The target is a DUF1273 domain-containing protein from Clostridia.

Target sequence: MVIAFLGHSDFIGWAEYESTMMHLLKAIIGEEAVDFYLGGYGNFDSFAYECCRKYKLNNKRCNLVFVTPYVTEEYQRTRLQYEKERYDCILYPEIEDKPLRFAITYRNRAMIDSADVVIAYIRKTYGGAYKTYRYAIGKNKTVINLADEEALQRFCI

Starting nanobody, numbered sequentially: DVQLVESGGGLVQPGGSLRLSCAASGRISSSNPMGWFRQAPGKEREFVVAILPGGLIMDAVSLEGRFTISRDNAKNTVYLQINSLRPEDTAVYYCASTRSGDNGLVVREEFYDYWGQGTLVTVSS

Co-folded model of the target and the binder:
């Protein structure tokens, strides 16, 4: 199972949503092998990372995967070295036939295209996280929005 | 029917380099993921690196970037370049693929339906 995460960079709900996230992960994953596809930017990505790291402490069939938005020499020498210390695997976008200026969009789409489940925190109807959320809906992905209390009731949370 | 054939294994000294090849036949193309795994003596088979549709590359951080995958679409072949070889890299190296359109669990051996016979790499100290 692949789980991807997307949410607003200004997320501040760590204390409110940590227990909900941990129960949701257990309910979705059960006893399956899981790979977590994570971005490294903004508060929701940091929140998702820490929840997945805690999940991994008790679950051997789990990998943390960083999906890098950039492959430039400068990024690889600096920022990517920091991220590598925190993950089991790195997914590199290789854009053989695509302009590099679309790196963030391509990274986000690659995460969604690979995911079985998308866990989101979306309460704004604008911005990059919202656009990625709409892409996931358009691809008929299973999307669970933590900001939507009705969606969470299906998991008895 | 899909067949994967690894080649290029052998005996190398520590610090050396080696390039493995995996020739794919049948209905495997650049639209399918291809991965490299290895199994050291007495250990479980472990993920090394994969190339996904769209040219995306997944690598294992524990291998410290010493393993590089590339694909030659004209030859339907993937390569594994191994640099700065160490005694702990001694293993049988396996190429794997699937016809699944799902990019899912490329780091998991269960994701792959087709496997080569493996090629032995021995790093003598």
């Amino acid at each position: 199972m692949v789980i991807a995460f997307l949410g607003h960079s200004d997320f501040i709900g760590w204390a409110e949503y940590e227990s909900t996230m941990m129960h949701l992960l257990k309910a979705i994953i059960g006893e399956e092998a899981v790979d977590f596809y994570l971005g490294g930017y903004g508060n929701f990505d940091s929140f998702a990372y820490e929840c997945c790291r805690k999940y991994k402490l008790n679950n051997k069939r789990c990998n943390l995967v960083f999906v890098t938005p950039y492959v430039t020499e400068e990024y690889q020498r600096t920022r990517l070295q920091y991220e590598k210390e925190r993950y089991d695997c790195i997914l590199y976008p290789e854009i053989e036939d695509k302009p590099l200026r679309f790196a963030i969009t391509y990274r986000n789409r690659a995460m969604i295209d690979s995911a079985d489940v998308v866990i989101a925190y979306i309460r704004k109807t604008y911005g990059g996280a919202y656009k990625t959320y709409r892409y996931a809906i358009g691809k008929n992905k299973t999307v669970i929005n933590l900001a939507d209390e009705e969606a969470l009731q299906r998991f008895c949370i | 029917d899909v067949q994967l054939v690894e080649s290029g294994g052998g005996l190398v000294q520590p610090g050396g380099s080696l390039r493995l090849s995996c020739a794919a036949s049948g209905r495997i193309s650049s639209s399918n993921p291809m991965g490299w795994f290895r199994q050291a003596p007495g250990k479980e088979r472990e993920f090394v690196v994969a190339i996904l549709p769209g040219g995306l590359i997944m690598d294992a951080v524990s291998l410290e970037g010493r393993f590089t995958i590339s694909r030659d679409n004209a030859k339907n072949t993937v390569y594994l370049q191994i640099n700065s070889l160490r005694p702990e890299d001694t293993a049988v190296y396996y190429c794997a693929s699937t016809r699944s359109g799902d990019n899912g669990l490329v780091v998991r051996e269960e994701f792959y339906d087709y496997w080569g016979q493996g090629t032995l790499v021995t790093v003598s100290s």

All structures and binding outcomes here are computational estimates, and none has been measured.

## Variant 1

The swaps are L to F at position 52, G to A at 55 and N to I at 103. In the starting binder, the first incumbent, L52 and G55 of CDR2 graze target L91 and E94 respectively, while N103 of CDR3 rests against target S114.

Scoring these swaps suggests much poorer binding. No reliable pose emerges, so contacts cannot explain the loss.

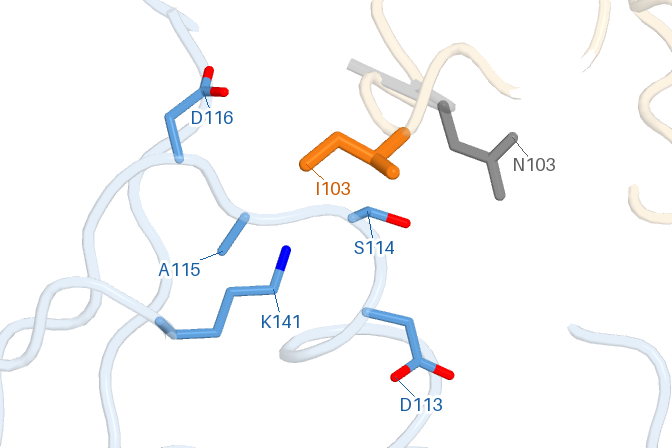
N to I at position 103, with the old side chain gray, the new one orange and target residues, including S114 and D116, blue. Each close-up shows one of several predicted models, with close polar atoms joined by dashes; the text follows the consensus of the predictions, so the two can differ.

## Variant 2

This variant combines G to E at position 54, G to R at 55, I to V at 57 and N to D at 103. Both glycines skim target E94, I57 contacts target Y92 through backbone and side chain, and N103 meets target S114.

Upon these swaps, the complex is predicted to form far less readily. R55 gains salt bridges to target E94 and D97, and V57 keeps the old contacts, but D103 loosens from target S114. The two added acids, near acidic target residues, may cost more than the bridges return.

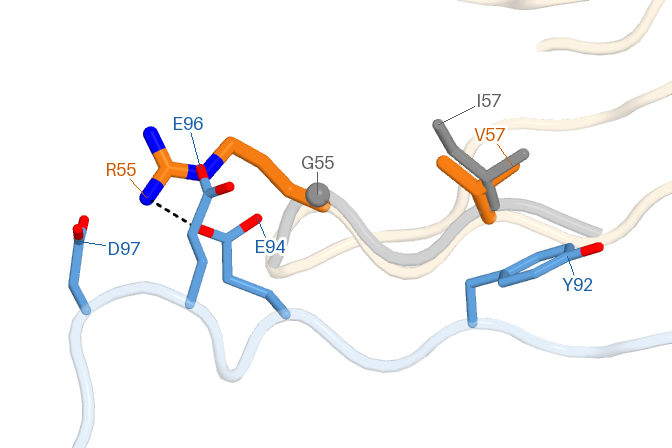
I to V at position 57 and G to R at 55, beside target Y92, E94 and D97.

## Variant 3

The swaps are L to V at position 56 and E to Y at 110. L56 lies against target L91, and E110 forms a salt bridge with target R61.

The pair is expected to weaken binding sharply. There is no dependable pose to inspect, though a shortened hydrophobic side chain and a missing charge are both plausible causes.

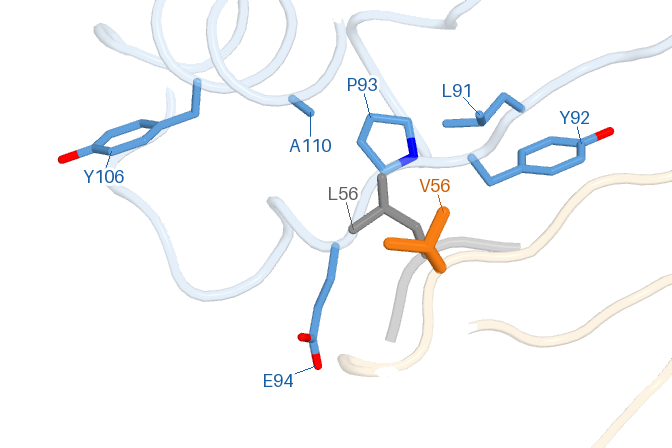
L to V at position 56, near target L91 and P93.

## Variant 4

Here L to K at position 56 accompanies D to I at 102. The leucine touches target L91, while the CDR3 aspartate has no lasting partner.

Scoring suggests much poorer binding, and the variant finds no convincing placement. A charged lysine may sit badly beside nonpolar target L91, but its effect is not isolated.

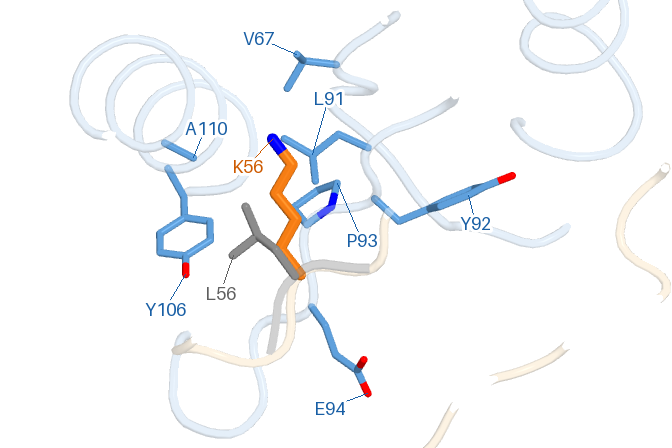
L to K at position 56, overlaid on the incumbent's pose near target L91, Y106 and A110.

## Variant 5

The swaps are L to M at position 56, V to N at 107 and R to S at 108. L56 meets target L91, and V107 target C89. R108 lies along target A33 and R61, hydrogen-bonds to the latter's backbone and pairs with target D35.

Upon these swaps, the modelled complex forms less readily. M56 and N107 keep their partners, N107 adds a hydrogen bond to target N63, and binder N103 gains contacts with target M1, V2 and S114. S108, however, holds nothing steadily, and the lost reach probably outweighs those gains.

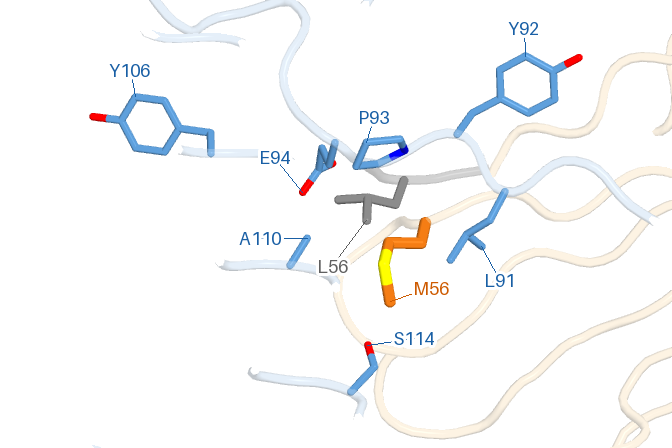
L to M at position 56, with target L91, P93 and A110.

## Variant 6

This variant carries L to R at position 52, I to T at 57, G to F at 104 and L to V at 105. L52 brushes target L91, and G104 target V2 and Y37. I57 engages target Y92, and L105 leans on target M1 and D35.

The combination is expected to weaken binding greatly. Without a trustworthy pose, crowding by the larger residues at 52 and 104 is only a conjecture.

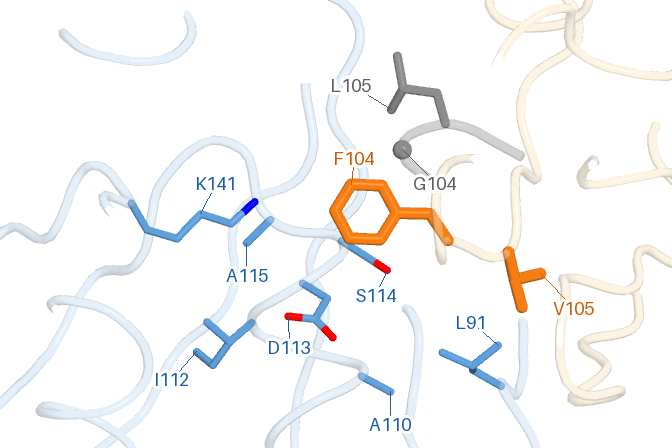
G to F at position 104 and L to V at 105, overlaid on the incumbent's pose with target A110, D113 and S114.

## Variant 7

The swaps are I to T at position 57 and L to I at 105. I57 shares a backbone hydrogen bond with target Y92 and also presses against it, while L105 covers target M1 and D35.

Scoring the pair suggests better binding, and this variant becomes the incumbent. T57 gives up the packing but retains the backbone bond. I105 adds target A33 and V34 to the old contacts, so its shape may fit this strand better, although either swap could be responsible. Binder R108 and E110 no longer hold their salt bridges in this model.

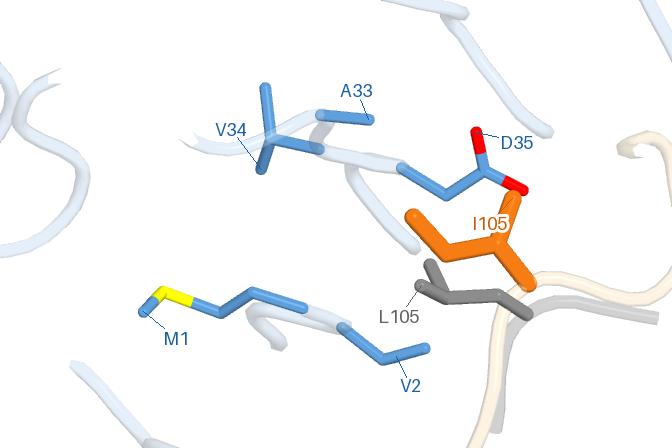
L to I at position 105, among target M1, A33, V34 and D35.

## Variant 8

G to S at position 55 and L to T at 56 join two reversions, T to L at 57, restoring hydrophobicity, and I to L at 105, restoring the starting residue. G55 grazes target Y92 and E94, L56 contacts target L91 and A110, T57 bonds to target Y92, and I105 spans target M1 and A33 through D35.

Upon these swaps, the complex is predicted to form far less readily. L105 keeps only target M1, and binder M58 leaves target V65. Added packing against target Y87, C89 and Y92 apparently fails to compensate.

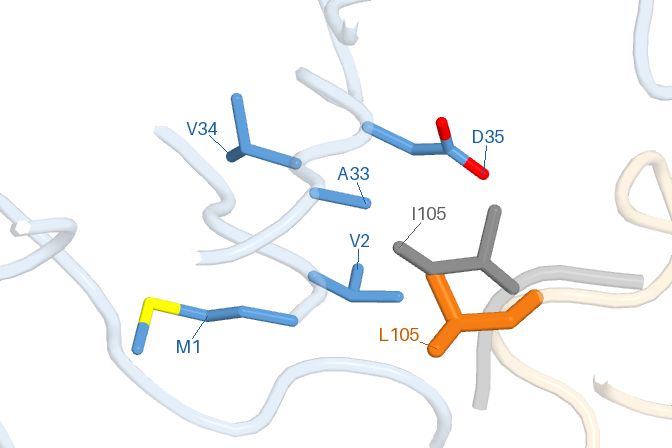
I to L at position 105, beside target M1, A33 and D35.

## Variant 9

The swaps are L to A at position 52, G to R at 54 and R to V at 108. L52 now rests on target L91, G54 skims target E94, and R108 lies against target A33 and the similarly charged R61.

These swaps are expected to weaken binding severely, and no pose is credible. Shortening two contacting side chains may sacrifice more than relief of the charge repulsion gains.

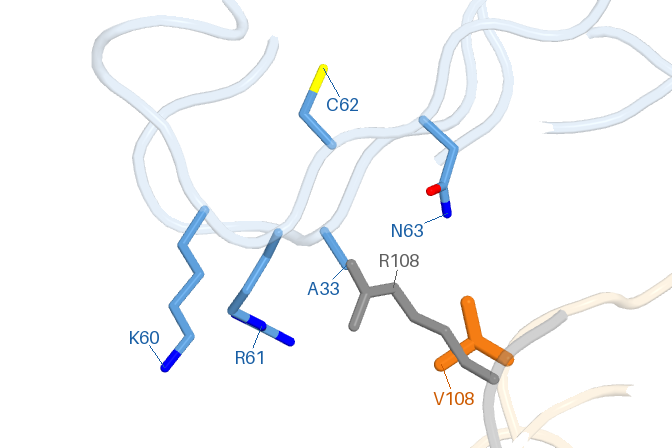
R to V at position 108, overlaid on the incumbent's pose near target A33 and R61.

## Variant 10

Within CDR3, the swaps are I to G at position 105, R to Y at 108 and E to D at 110. I105 covers the target patch around M1 and D35, R108 adjoins target A33 and R61, and E110 has no stable contact.

Scoring suggests better binding, and all three carry forward. G105 trades packing for a hydrogen bond from its backbone to target D35. Y108 keeps the arginine's packing and bonds to the backbone of target C62, while D110 forms a salt bridge with target R61. Binder V107 gains target N63, and M58 loses target Y37. A likely benefit is that target R61 now meets an opposite charge instead of a like one.

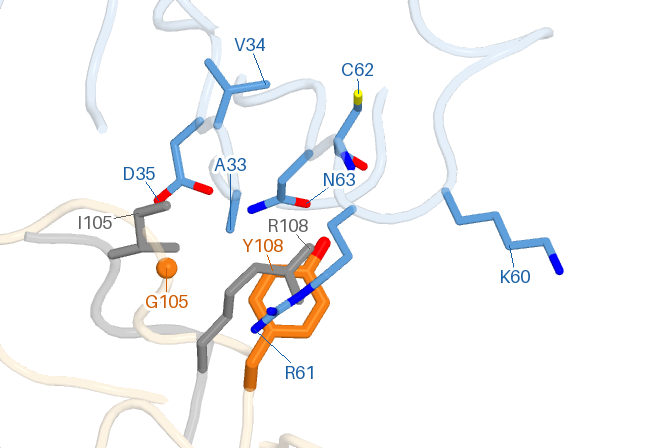
R to Y at position 108 and I to G at 105, with target D35, R61 and C62.

## Variant 11

This variant has G to M at position 55, G to P at 104 and D to L at 110. G55 lightly touches target Y92 and E94, G104 brushes target M1, V2 and D35, and D110 pairs with target R61.

Upon these swaps, the computed complex forms far less readily, with no settled pose. Leucine cannot make the salt bridge, and replacing the glycines may restrict the loops.

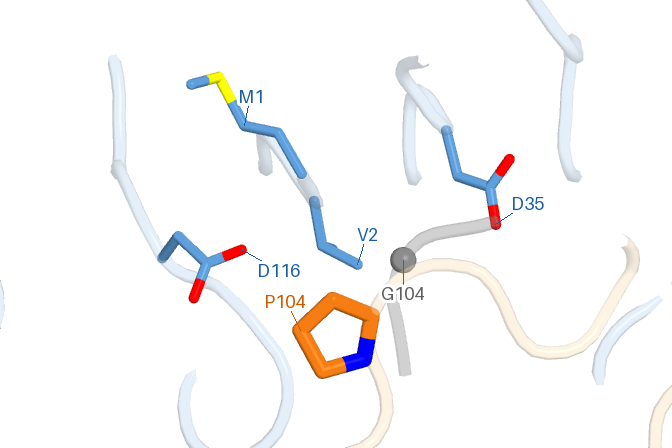
G to P at position 104, near target M1, V2 and D35.

## Variant 12

The swaps are L to I at position 56, N to D at 103 and G to I at 104. L56 sits against target L91, while N103 and G104 make only glancing contacts around target V2 and D35.

The set is expected to weaken binding greatly. No reliable structure shows why, but aspartate near acidic target residues and bulk in place of glycine are both suspects.

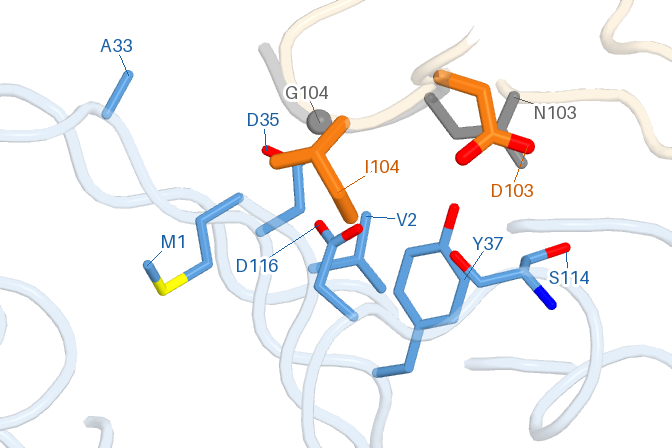
G to I at position 104 and N to D at 103, overlaid on the incumbent's pose near target D35, S114 and D116.

## Variant 13

CDR2 receives L to F at position 52, T to W at 57 and D to Y at 59. L52 grazes target Y37 and L91. T57 and D59 form backbone bonds with target Y92 and I90 respectively, and D59 also touches and hydrogen-bonds to Y92.

Scoring suggests poorer binding. Both backbone bonds survive, the new rings meet target L91, Y92 and I90, and Y59 bonds to target Q76. Losing the aspartate's hold on target Y92 may matter more than this extra packing.

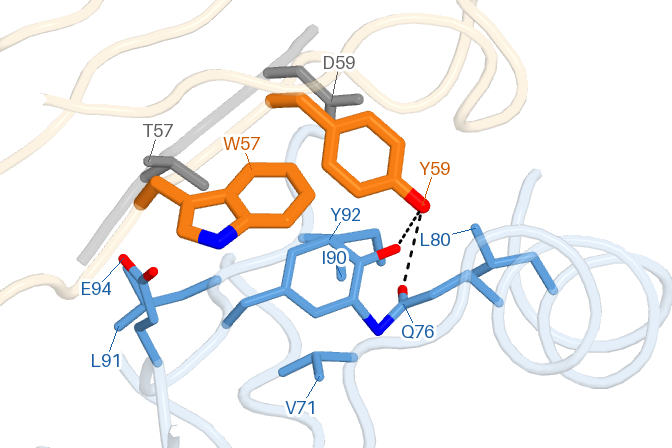
D to Y at position 59 and T to W at 57, with target Q76, I90 and Y92.

## Variant 14

The swaps are G to L at position 54, L to I at 56 and Y to W at 108. G54 skims target E94, L56 contacts target L91, and Y108 lies on target A33 and R61 while bonding to C62.

Upon these swaps, the complex is predicted to form much less readily. Packing largely persists, but W108 lacks the hydrogen bond to target C62. That may contribute, although the contacts hardly explain so large a drop.

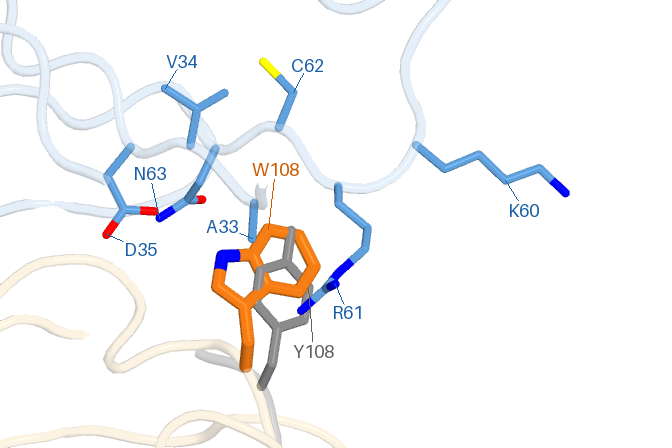
Y to W at position 108, beside target A33, R61 and C62.

## Variant 15

L to N at position 56 comes with R to A at 99, G to T at 101 and D to S at 102. L56 rests on target L91. R99 and G101 have no persistent partners, and D102 lies near the likewise negative target D116.

These swaps are expected to improve binding, and the variant becomes the incumbent. N56 retains target L91, adds P93 and hydrogen-bonds to the backbone of E94. The three new CDR3 residues make no lasting contact, while binder N103 settles against target S114. The new bond and reduced repulsion plausibly both help.

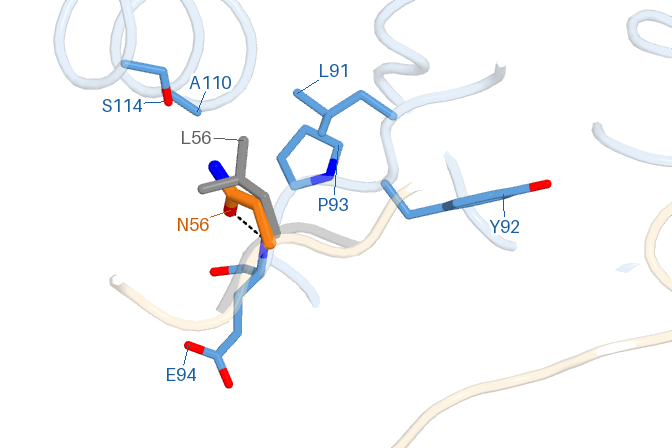
L to N at position 56, with target L91, P93 and E94.

## What the target favors

Variant 15, which builds on variants 7 and 10, is the best overall and is predicted to bind far better than the start.

Final sequence: DVQLVESGGGLVQPGGSLRLSCAASGRISSSNPMGWFRQAPGKEREFVVAILPGGNTMDAVSLEGRFTISRDNAKNTVYLQINSLRPEDTAVYYCASTASTSNGGVVYEDFYDYWGQGTLVTVSS

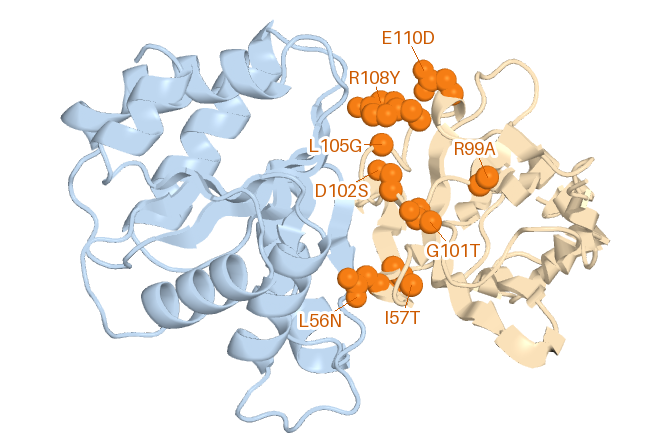
The final complex, with the target pale blue, the binder pale orange and side chains that differ from the start as orange spheres.

The predictions favor a binder that pairs backbone to backbone with the target's D88 to Y92 segment, through positions 57, 59 and 61. Binder M58 and framework V61, neither ever swapped, supply hydrophobic packing, with M58 covering target Y37, V65, C89 and L91. Around them, modest polar side chains are preferred: asparagine at 56 for the backbone of target E94, threonine at 57, and aspartate at 59 for target Y92.

In CDR3, the models favor asparagine at 103 against target S114, glycine at 105 beside target D35, and a neutral serine at 102. Tyrosine at 108 and aspartate at 110 offer target R61 a packing surface and a countercharge.

They disfavor variants that replace binder L52 or the glycines at 54, 55 and 104, shorten 108, put an acid at 103 or remove the acid at 110. Because every swap comes with others, these preferences describe combinations more securely than single residues.